# Reading a nanobody interface on ribosomal protein L7

The target is the 50S ribosomal protein L7 from Lactobacillus, possibly a single domain of it, and the binder is a nanobody. Residues are numbered sequentially along each chain shown.

Target: MHNRKKIINFLGLIQRAGKIVSGTDLVVSSIKTGKVKLVIIASDLSKATRQEIEALAQKKGLPIIDEFSELEISQAIGKTRKVLAVSDLGFSKAIQKKLNEGV

Starting nanobody: QVQLQESGGGLVQAGGSLRLSCAASGNPLSRYSKGWYRQAPGKEREFVAAITRSGHTNYADSVKGRFTISRDNAKNTVYLQMNSLKPEDTAVYYCASQGPLYWGQGTQVTVSS

A model of the two together, with the target as the first chain:
């Protein structure tokens, strides 16, 4: 619980740094071209869309974070979005570290 | 802490079969997808198969019809049944979890002709 706000605020920072790709179509194309270092999908995303994104991310061996609702993701980046991708390896590792600190 | 432990690798003749296991601790199959990846010497690690927390499976084209991923949620263990093995399948096979990304230490599979 306490790390959720830290991660949400960190997503906002990453967005301001220009290292977030958002929206299903753009995230899908970015995964395919190898630009993505971490995928975030809303916890309330439809089953079909989730399976499509998961399959692509799995093929590329990417971390998949699905603990945040569409509302939380959208508030973090200031846009209504269900799917995000982080395009920077350092930020990807930092998100994963913050998730592990909450355990 | 999260640990992924692979087992079941070994030496096998072409055309033979092996079953790999990946026991997960601290990382339940009911919450996190698991996958198998492999790396031959001098090559990049490549995707082999994955199973989602809902049980949906995906396979690399090179293994479809020969390999089957499965799981036992009660044992928190994922399996890879490998049939009709070819020398090209020779690699270290890694189990991975795909929330925060965790990798096992790998198990060697060697297929001799």
């Amino acid at each position: 619980m306490h790390n959720r706000k830290k991660i949400i605020n960190f997503l906002g920072l990453i967005q301001r740094a220009g290292k977030i790709v958002s929206g299903t179509d753009l995230v899908v194309s970015s995964i395919k071209t190898g630009k993505v270092k971490l995928v975030i999908i809303a916890s309330d995303l439809s089953k079909a869309t989730r399976q499509e994104i998961e399959a692509l991310a799995q093929k590329k061996g990417l971390p998949i974070i699905d603990e945040f609702s569409e509302l939380e993701i959208s508030q973090a980046i200031g846009k209504t979005r269900k799917v995000l991708a982080v395009s920077d390896l350092g930020f990807s590792k930092a998100i994963q570290k913050k998730l592990n600190e909450g355990v | 802490q999260v640990q992924l432990q692979e087992s079941g690798g070994g030496l096998v003749q072409a055309g033979g079969s092996l079953r790999l296991s990946c026991a997960a601790s601290g990382n339940p199959l009911s919450r996190y997808s698991k996958g198998w990846y492999r790396q031959a010497p001098g090559k990049e690690r490549e995707f082999v198969a994955a199973i989602t927390r809902s049980g949906h499976t995906n396979y690399a084209d090179s293994v479809k019809g020969r390999f089957t991923i499965s799981r036992d949620n009660a044992k928190n263990t994922v399996y890879l049944q490998m049939n009709s093995l070819k020398p090209e399948d020779t690699a270290v096979y890694y189990c991975a979890s795909q929330g925060p990304l965790y990798w096992g230490q790998g198990t060697q599979v060697t297929v001799s002709s």

Every structure and every binding outcome described here comes from a prediction model; none has been measured in the laboratory.

## CDR1, CDR2 and the middle of CDR3

What happens when a CDR1 serine grows and a CDR3 glutamine shrinks, in S33Q/Q98S? In the starting design, Ser33 only grazes the target's Glu54 and Gln58. Gln98 does much more: it packs against the target's Gln58 and Ile64, its side chain hydrogen-bonds to the backbone of Leu62, and its own backbone pairs with that of Ile64. The double edit is expected to be a far weaker binder, and the starting design remains the baseline. The model finds no placement it trusts for either new residue. Serine is probably too short to replace what glutamine does at 98, though the pair leaves the blame unassigned.

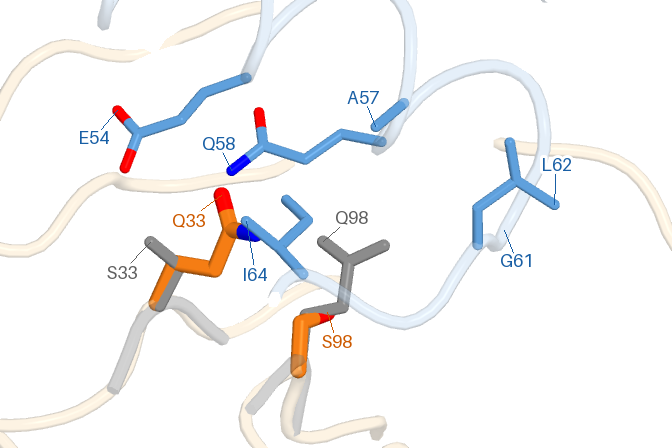
S33Q/Q98S laid onto the earlier design's pose, with the old side chains in gray, the new ones in orange and target residues including Gln58, Leu62 and Ile64 in blue. These views use one predicted model apiece and draw its polar contacts as dashes; the description keeps to bonds found in a majority of the models.

Does the complex need the hydroxyl groups of Tyr32 in CDR1 and Ser54 in CDR2? Y32F/S54A removes both. Before the edits, Tyr32 brushes the target's Glu67 and Ser54 brushes its Gln51. The variant is predicted to bind more weakly, so the baseline is unchanged. Both light contacts fade, while His56 of the binder gains a hydrogen bond to Gln51. Losing two polar groups beside polar target residues may contribute, but the trial can't say which loss matters.

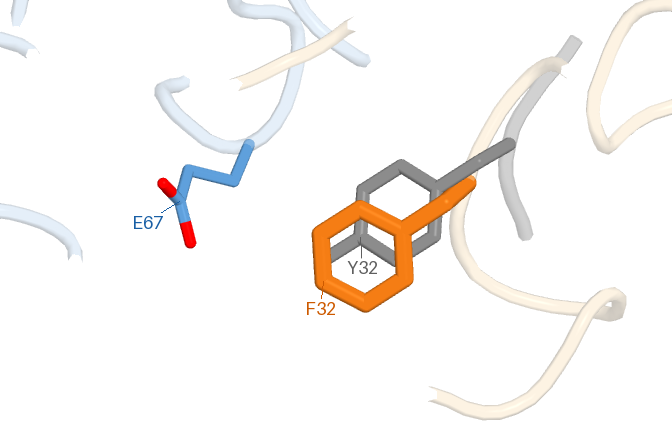
Y32F beside the target's Glu67.

What if Ser54 becomes an acid instead, while a CDR1 leucine becomes aromatic? L29F/S54D changes Leu29, which has no lasting contact with the target, and Ser54, which just reaches Gln51. This pair is predicted to stabilize the complex, and it becomes the new baseline. Neither Phe29 nor Asp54 holds a steady contact, so the interface doesn't explain the gain. One possibility is that a negative charge suits a neighborhood containing the target's Lys47 and Arg50.

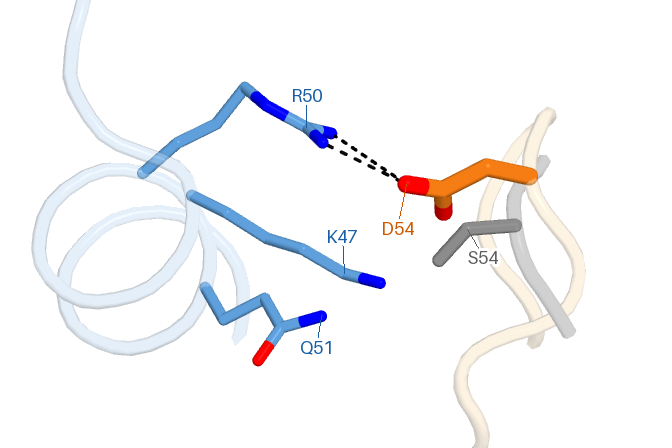
S54D near the target's Lys47, Arg50 and Gln51.

## The CDR3 tip and the helix-facing side of CDR2

Does CDR3 need its proline? P100A is made alone, on the baseline that now carries Phe29 and Asp54. Pro100 packs against the target's Gln96, Leu99 and Asn100. With alanine there, the nanobody is predicted to bind more tightly, and Ala100 joins the baseline. The binder settles differently: Ala100 packs against the target's Gly61, Leu62 and Pro63, and its backbone pairs with that of Leu62. Elsewhere, Tyr32 now packs on Asp66 and Glu67 and Asp54 on Lys47, while Arg31 and Arg53 give up their salt bridges to Glu67 and Asp66. Alanine is smaller and less rigid than proline, which may let the loop sit this way.

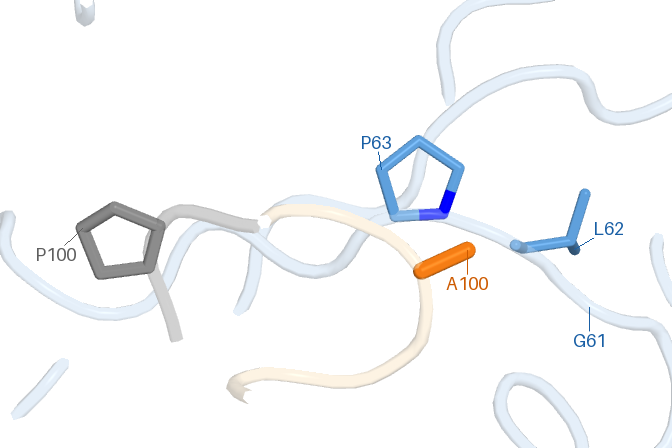
P100A, with the old binder laid onto the new pose, near the target's Gly61, Leu62 and Pro63.

Can CDR2 use more grease at position 50 and less bulk at 59? A50L/Y59A enlarges Ala50, which packs on the target's Gln58, and trims Tyr59, which lightly meets Lys59. The result is predicted to be severely damaging, and the baseline stays put. Yet Leu50 reaches more of the target, packing on Ala55, Gln58 and Lys59, and other binder residues gain contacts too. Only the touch from position 59 disappears. The contacts don't account for so large a loss, and the two edits can't be separated.

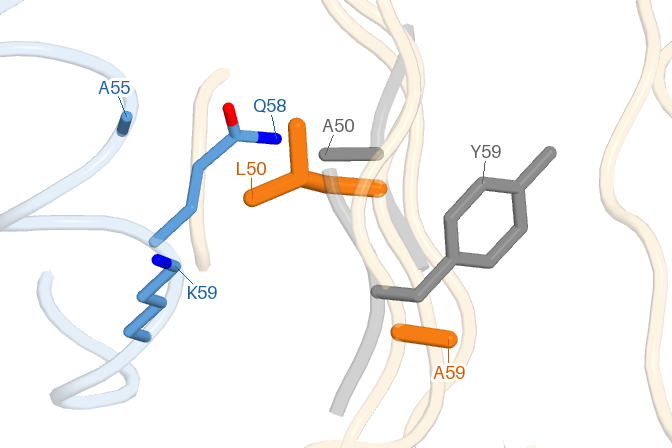
A50L/Y59A near the target's Ala55, Gln58 and Lys59.

How much freedom do Gly99 and Leu101 have, on either side of the new alanine? G99D/L101V puts an acid where Gly99 skims the target's Gln58, Leu62 and Ile64, and shortens Leu101, which packs against Pro63, Ile65, Gln96 and Leu99. The variant is expected to be a much weaker binder, so neither edit is kept. The model can't place either new residue with confidence. A charged side chain beside Leu62 and Ile64 is a plausible problem, but the smaller valine could matter as well.

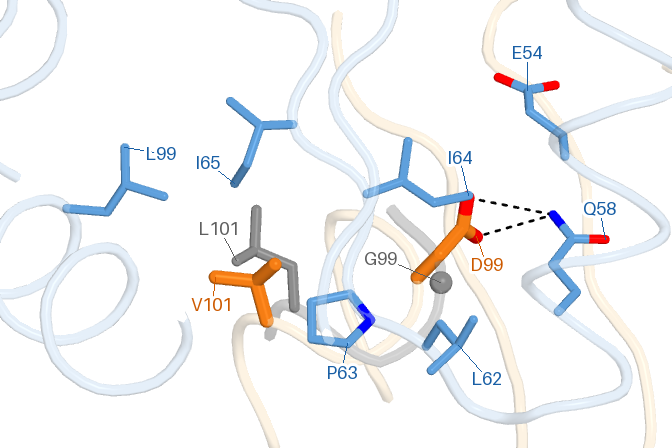
G99D/L101V near target residues including Leu62, Pro63, Ile65 and Leu99.

## The rim of CDR2 and the glycine of CDR3

What do His56 and Tyr102 contribute at the edges? H56R/Y102F swaps a histidine that lightly meets the target's Gln51 for a longer, charged arginine, and strips the hydroxyl from a tyrosine that skirts Glu67, Leu99 and Asn100. The pair is predicted to destabilize the complex, and the baseline holds. Arg56 does hydrogen-bond to Gln51 and pack on it, while Phe102 keeps only a faint touch on Asn100. A better contact at 56 is evidently not enough; the missing hydroxyl at 102 may count against the variant.

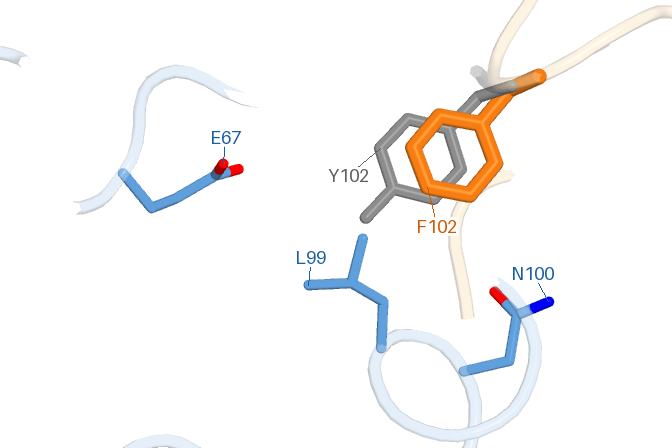
Y102F near the target's Glu67, Leu99 and Asn100.

Could larger side chains fill in around Tyr59 and Gly99? Y59E/G99Y places an acid where Tyr59 grazes the target's Lys59, and a bulky aromatic where Gly99 lies close to Gln58, Leu62 and Ile64. This is predicted to weaken binding greatly, and both original residues stay in the baseline. Neither replacement gets a reliable position in the model. Glycine has no side chain, so tyrosine's bulk may simply not fit, although Y59E could share the responsibility.

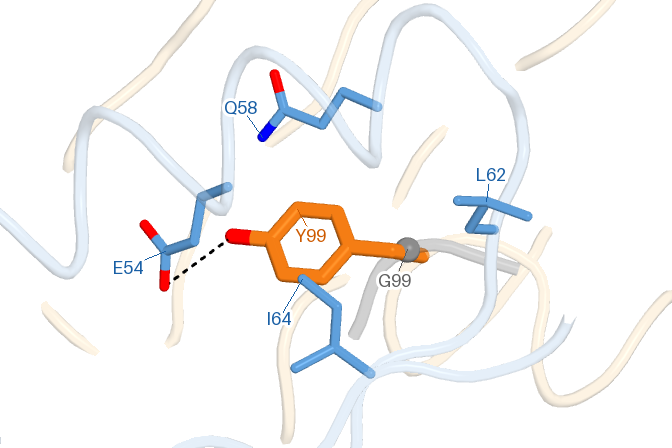
G99Y near the target's Glu54, Gln58, Leu62 and Ile64.

Is the smallest possible side chain acceptable at 99, if position 32 also gains a positive charge? In Y32R/G99A, Tyr32 starts out packed on the target's acidic Asp66 and Glu67, and Gly99 just skims Gln58, Leu62 and Ile64. The variant is predicted to be strongly destabilizing, leaving the baseline as it was. On paper the contacts look rich: Arg32 forms salt bridges with both acids, Ala99 packs on Gln58 and Ile64, and Arg53 gains salt bridges to Glu54 and Asp66. Gln98 does lose its hydrogen bond to Glu67, but that seems a thin explanation for so large a drop.

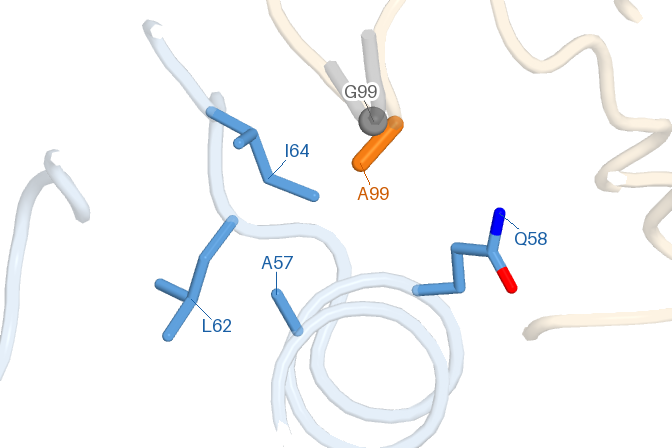
G99A near the target's Ala57, Gln58, Leu62 and Ile64.

## CDR1 and CDR2 along the target's helix

Can two peripheral side chains be made smaller? R31S/T52S trims Arg31, which has had no steady contact since alanine arrived at 100, and Thr52, which sits lightly against the target's Gln51 and Glu54. The smaller pair is predicted to be advantageous, and Ser31 and Ser52 enter the baseline. Their own contacts hardly change. What appears is a hydrogen bond from the Arg53 side chain to the backbone of the target's Ser43. That may help, but the trial doesn't show which edit brings it about.

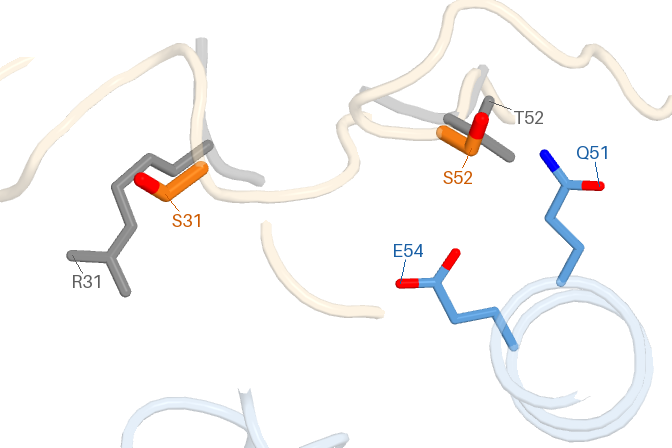
R31S/T52S near the target's Gln51 and Glu54.

Is Tyr32 valuable merely as a greasy surface? Y32L tests this alone, replacing the aromatic ring that packs on the target's Asp66 and Glu67 with a plain hydrocarbon. Leucine is expected to make a weaker binder, so Tyr32 remains. Leu32 finds no steady partner, Gln98 loses its hydrogen bond to Glu67, and Arg53 exchanges its bond to Ser43 for a salt bridge with Asp66. A purely nonpolar side chain probably has little to offer two acids.

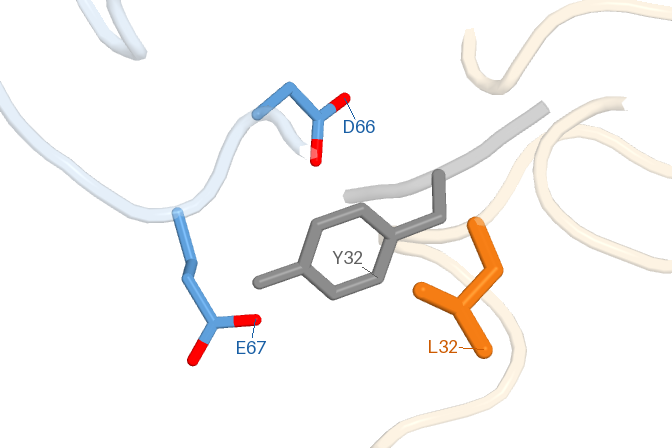
Y32L beside the target's Asp66 and Glu67.

Would the same polar-to-greasy exchange work in CDR2? N58L replaces Asn58, which packs on the target's Lys59. The edit is predicted to be tolerated, with binding about the same, and the baseline keeps its asparagine. Leu58 still packs on Lys59 and adds Ala55. The extra nonpolar contact presumably offsets the lost polarity without bringing a net gain.

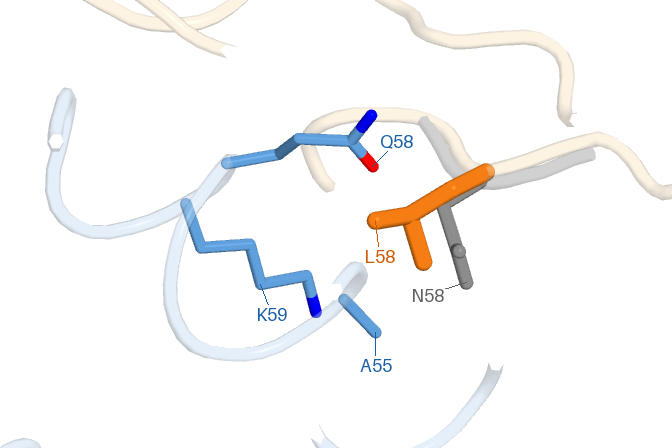
N58L near the target's Ala55, Gln58 and Lys59.

Can an aromatic ring replace the small Ser33? In the current baseline, Ser33 hydrogen-bonds to the target's Gln58, and S33Y is tried by itself. The edit is predicted to be highly damaging and goes no further. Tyr33 packs on Gln58 and Ile64 and hydrogen-bonds to the backbone of Leu62, but the binder moves to make room. Tyr32 then leaves Asp66 and Arg53 loses Ser43. The likely cause is size: the large ring gains local contacts at the expense of the wider arrangement.

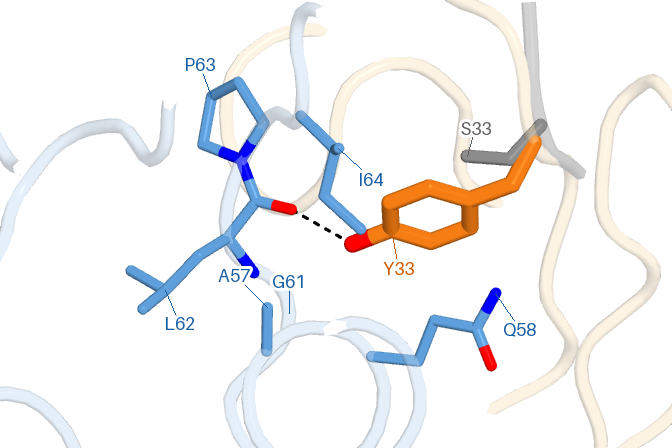
S33Y, with the old binder laid onto the new pose, near target residues including Gln58, Leu62 and Ile64.

## CDR3 against the target's loop and last helix

What does a charge do in place of Leu101? L101E stands alone, replacing a leucine packed against the target's Pro63, Ile65, Gln96 and Leu99. The variant is expected to be a far weaker binder, and Leu101 stays. Glu101 packs only on Gln96, and the shifted binder also loses Arg53's contacts with Ser43 and Arg50 and Asp54's with Lys47. A charged side chain is poorly suited to a largely nonpolar site, which fits the loss.

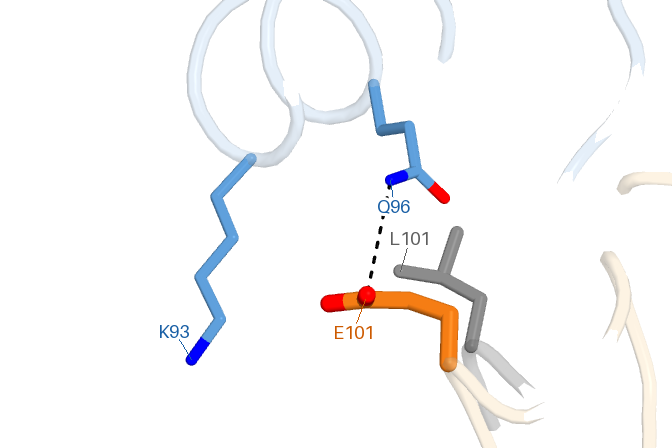
L101E, with the old binder laid onto the new pose, near the target's Lys93 and Gln96.

Does a shorter amide serve at 98, with proline back at 100? Q98N/A100P starts from a Gln98 that packs on the target's Ile64, pairs with its backbone and hydrogen-bonds to Asp66 and Glu67, next to an Ala100 that packs on Gly61, Leu62 and Pro63. The combination is predicted to bind more weakly, and the baseline is retained. Asn98 keeps the backbone pairing and gains a hydrogen bond to the backbone of Leu62, but no longer reaches the two acids. Pro100 returns to Gln96, Leu99 and Asn100, and Tyr32 loses its packing. Asparagine's shorter reach may matter, as may the proline.

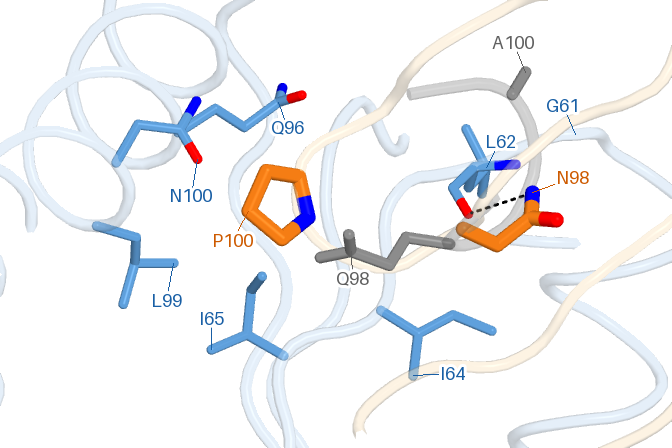
Q98N/A100P, with the old binder laid onto the new pose, near target residues including Leu62, Ile64, Gln96 and Leu99.

Could position 101 take an aromatic residue, with a positive charge at 59? Y59R/L101Y replaces the tyrosine grazing the target's Lys59 and the leucine packed on Pro63, Ile65, Gln96 and Leu99. It is predicted to destabilize the complex severely, so both edits are dropped. Arg59 has no steady contact, and Tyr101 packs on Lys93 and Gln96 instead of the nonpolar residues. Ser33 and Tyr32 also lose their contacts. Tyrosine may be too large for leucine's place, while arginine near Lys59 brings like charges together; the trial can't weigh one against the other.

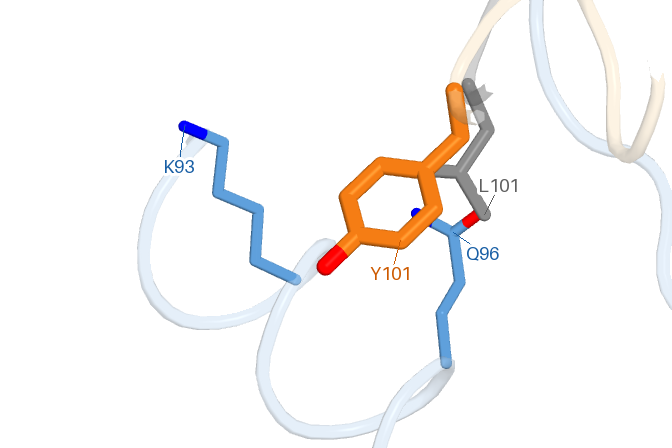
L101Y, with the old binder laid onto the new pose, near the target's Lys93 and Gln96.

Can a positive charge at 98 make up for a smaller residue at 32? Y32N/Q98R alters both residues that meet the target's Asp66 and Glu67: Tyr32 by packing, Gln98 by hydrogen bonds. The variant is predicted to bind much more weakly, and the baseline survives intact. Arg98 makes a salt bridge with Glu67 and keeps its backbone pairing with Ile64, but its packing there is gone, and Asn32 finds no steady contact. One salt bridge apparently doesn't repay the combined losses.

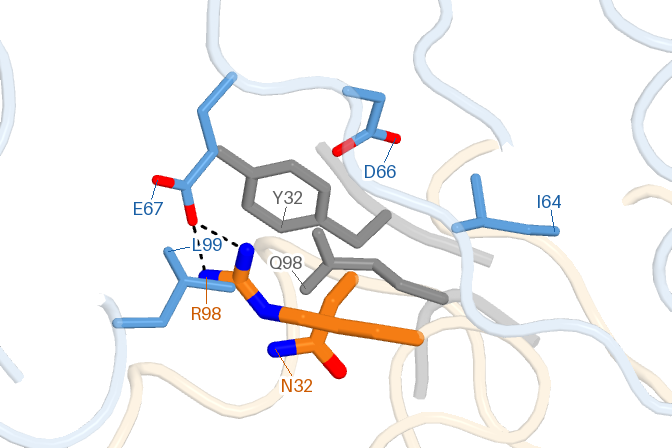
Y32N/Q98R near the target's Ile64, Asp66, Glu67 and Leu99.

## CDR1 between the helix and the acidic loop

What follows from an acid at 33 and no side chain at 58? S33E/N58G replaces the serine hydrogen-bonded to the target's Gln58 and the asparagine packed on its Lys59. This is predicted to be severely damaging, and the baseline doesn't change. Glu33 packs on Gln58 but lies near Glu54, Gly58 touches nothing steadily, and Tyr32 loses both acids. New salt bridges from Arg53 and Asp54 don't rescue the variant. Like charges at Glu33 and Glu54 are a reasonable suspect, with the loss at 58 a possible partner.

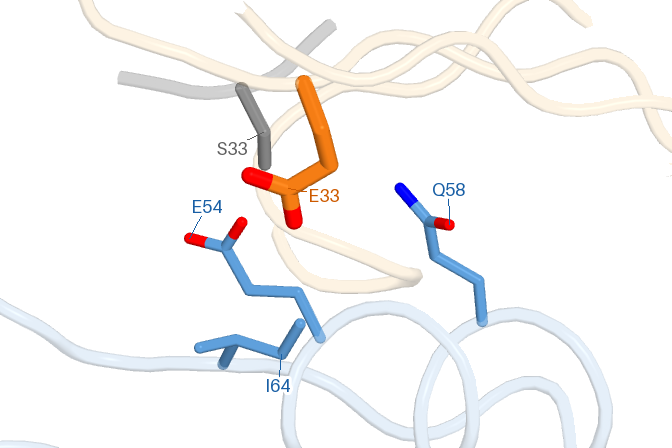
S33E near the target's Glu54, Gln58 and Ile64.

Can Tyr32 give way to a positive charge when nothing else is edited? Y32K swaps the ring packed on the target's Asp66 and Glu67 for a lysine. Binding is predicted to be essentially unchanged, so the edit is tolerated and the baseline keeps Tyr32. Lys32 forms salt bridges with both acids, while Arg53 loses its bond to Ser43 and Leu101 its packing on Ile65. Opposite charges probably compensate for the missing ring.

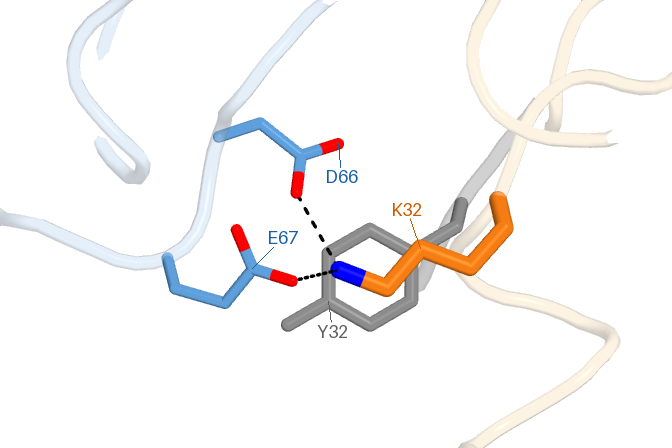
Y32K beside the target's Asp66 and Glu67.

The best design is therefore the baseline carrying L29F, S54D, P100A, R31S and T52S, predicted to bind far more tightly than the starting nanobody.

Final nanobody: QVQLQESGGGLVQAGGSLRLSCAASGNPFSSYSKGWYRQAPGKEREFVAAISRDGHTNYADSVKGRFTISRDNAKNTVYLQMNSLKPEDTAVYYCASQGALYWGQGTQVTVSS

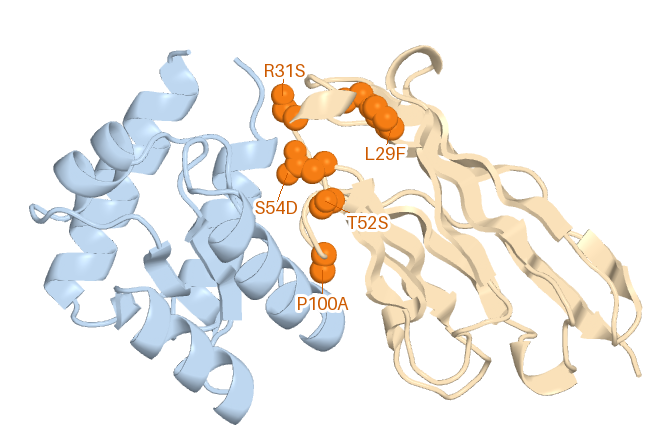
The whole final complex, with the target in pale blue, the binder in pale orange and the side chains that differ from the start as orange spheres.

## What this target wants from a binder

The predictions favor a CDR3 that lies closely against the target's Gly61 to Glu67 loop and its last helix. Leucine is the best residue tried at 101, where it meets Pro63, Ile65 and Leu99; the glutamate result is the clearest warning, since that edit was made alone. Alanine is favored over proline at 100. Glutamine at 98 and glycine at 99 outlast every alternative, but those alternatives always came with a second edit, so the case for each is suggestive rather than settled.

In CDR1, position 33 favors a small serine beside Gln58. Tyrosine fails there by itself, and glutamine and glutamate fail in company. Position 32 faces Asp66 and Glu67, and favors tyrosine or lysine over leucine; arginine was tried only alongside G99A, so its own effect is unknown.

In CDR2, position 58 accepts asparagine or leucine against Lys59. Asp54 belongs to a favorable pair and later packs on Lys47, though its separate contribution is unproven. Ala50, His56 and Tyr59 are best left alone until their edits are tested singly.

Above all, the predictions advise against putting a charge into the nonpolar site around Leu101, crowding Ser33, or counting new contacts as proof of improvement. Several variants gain salt bridges or packing and are still predicted to bind far more weakly.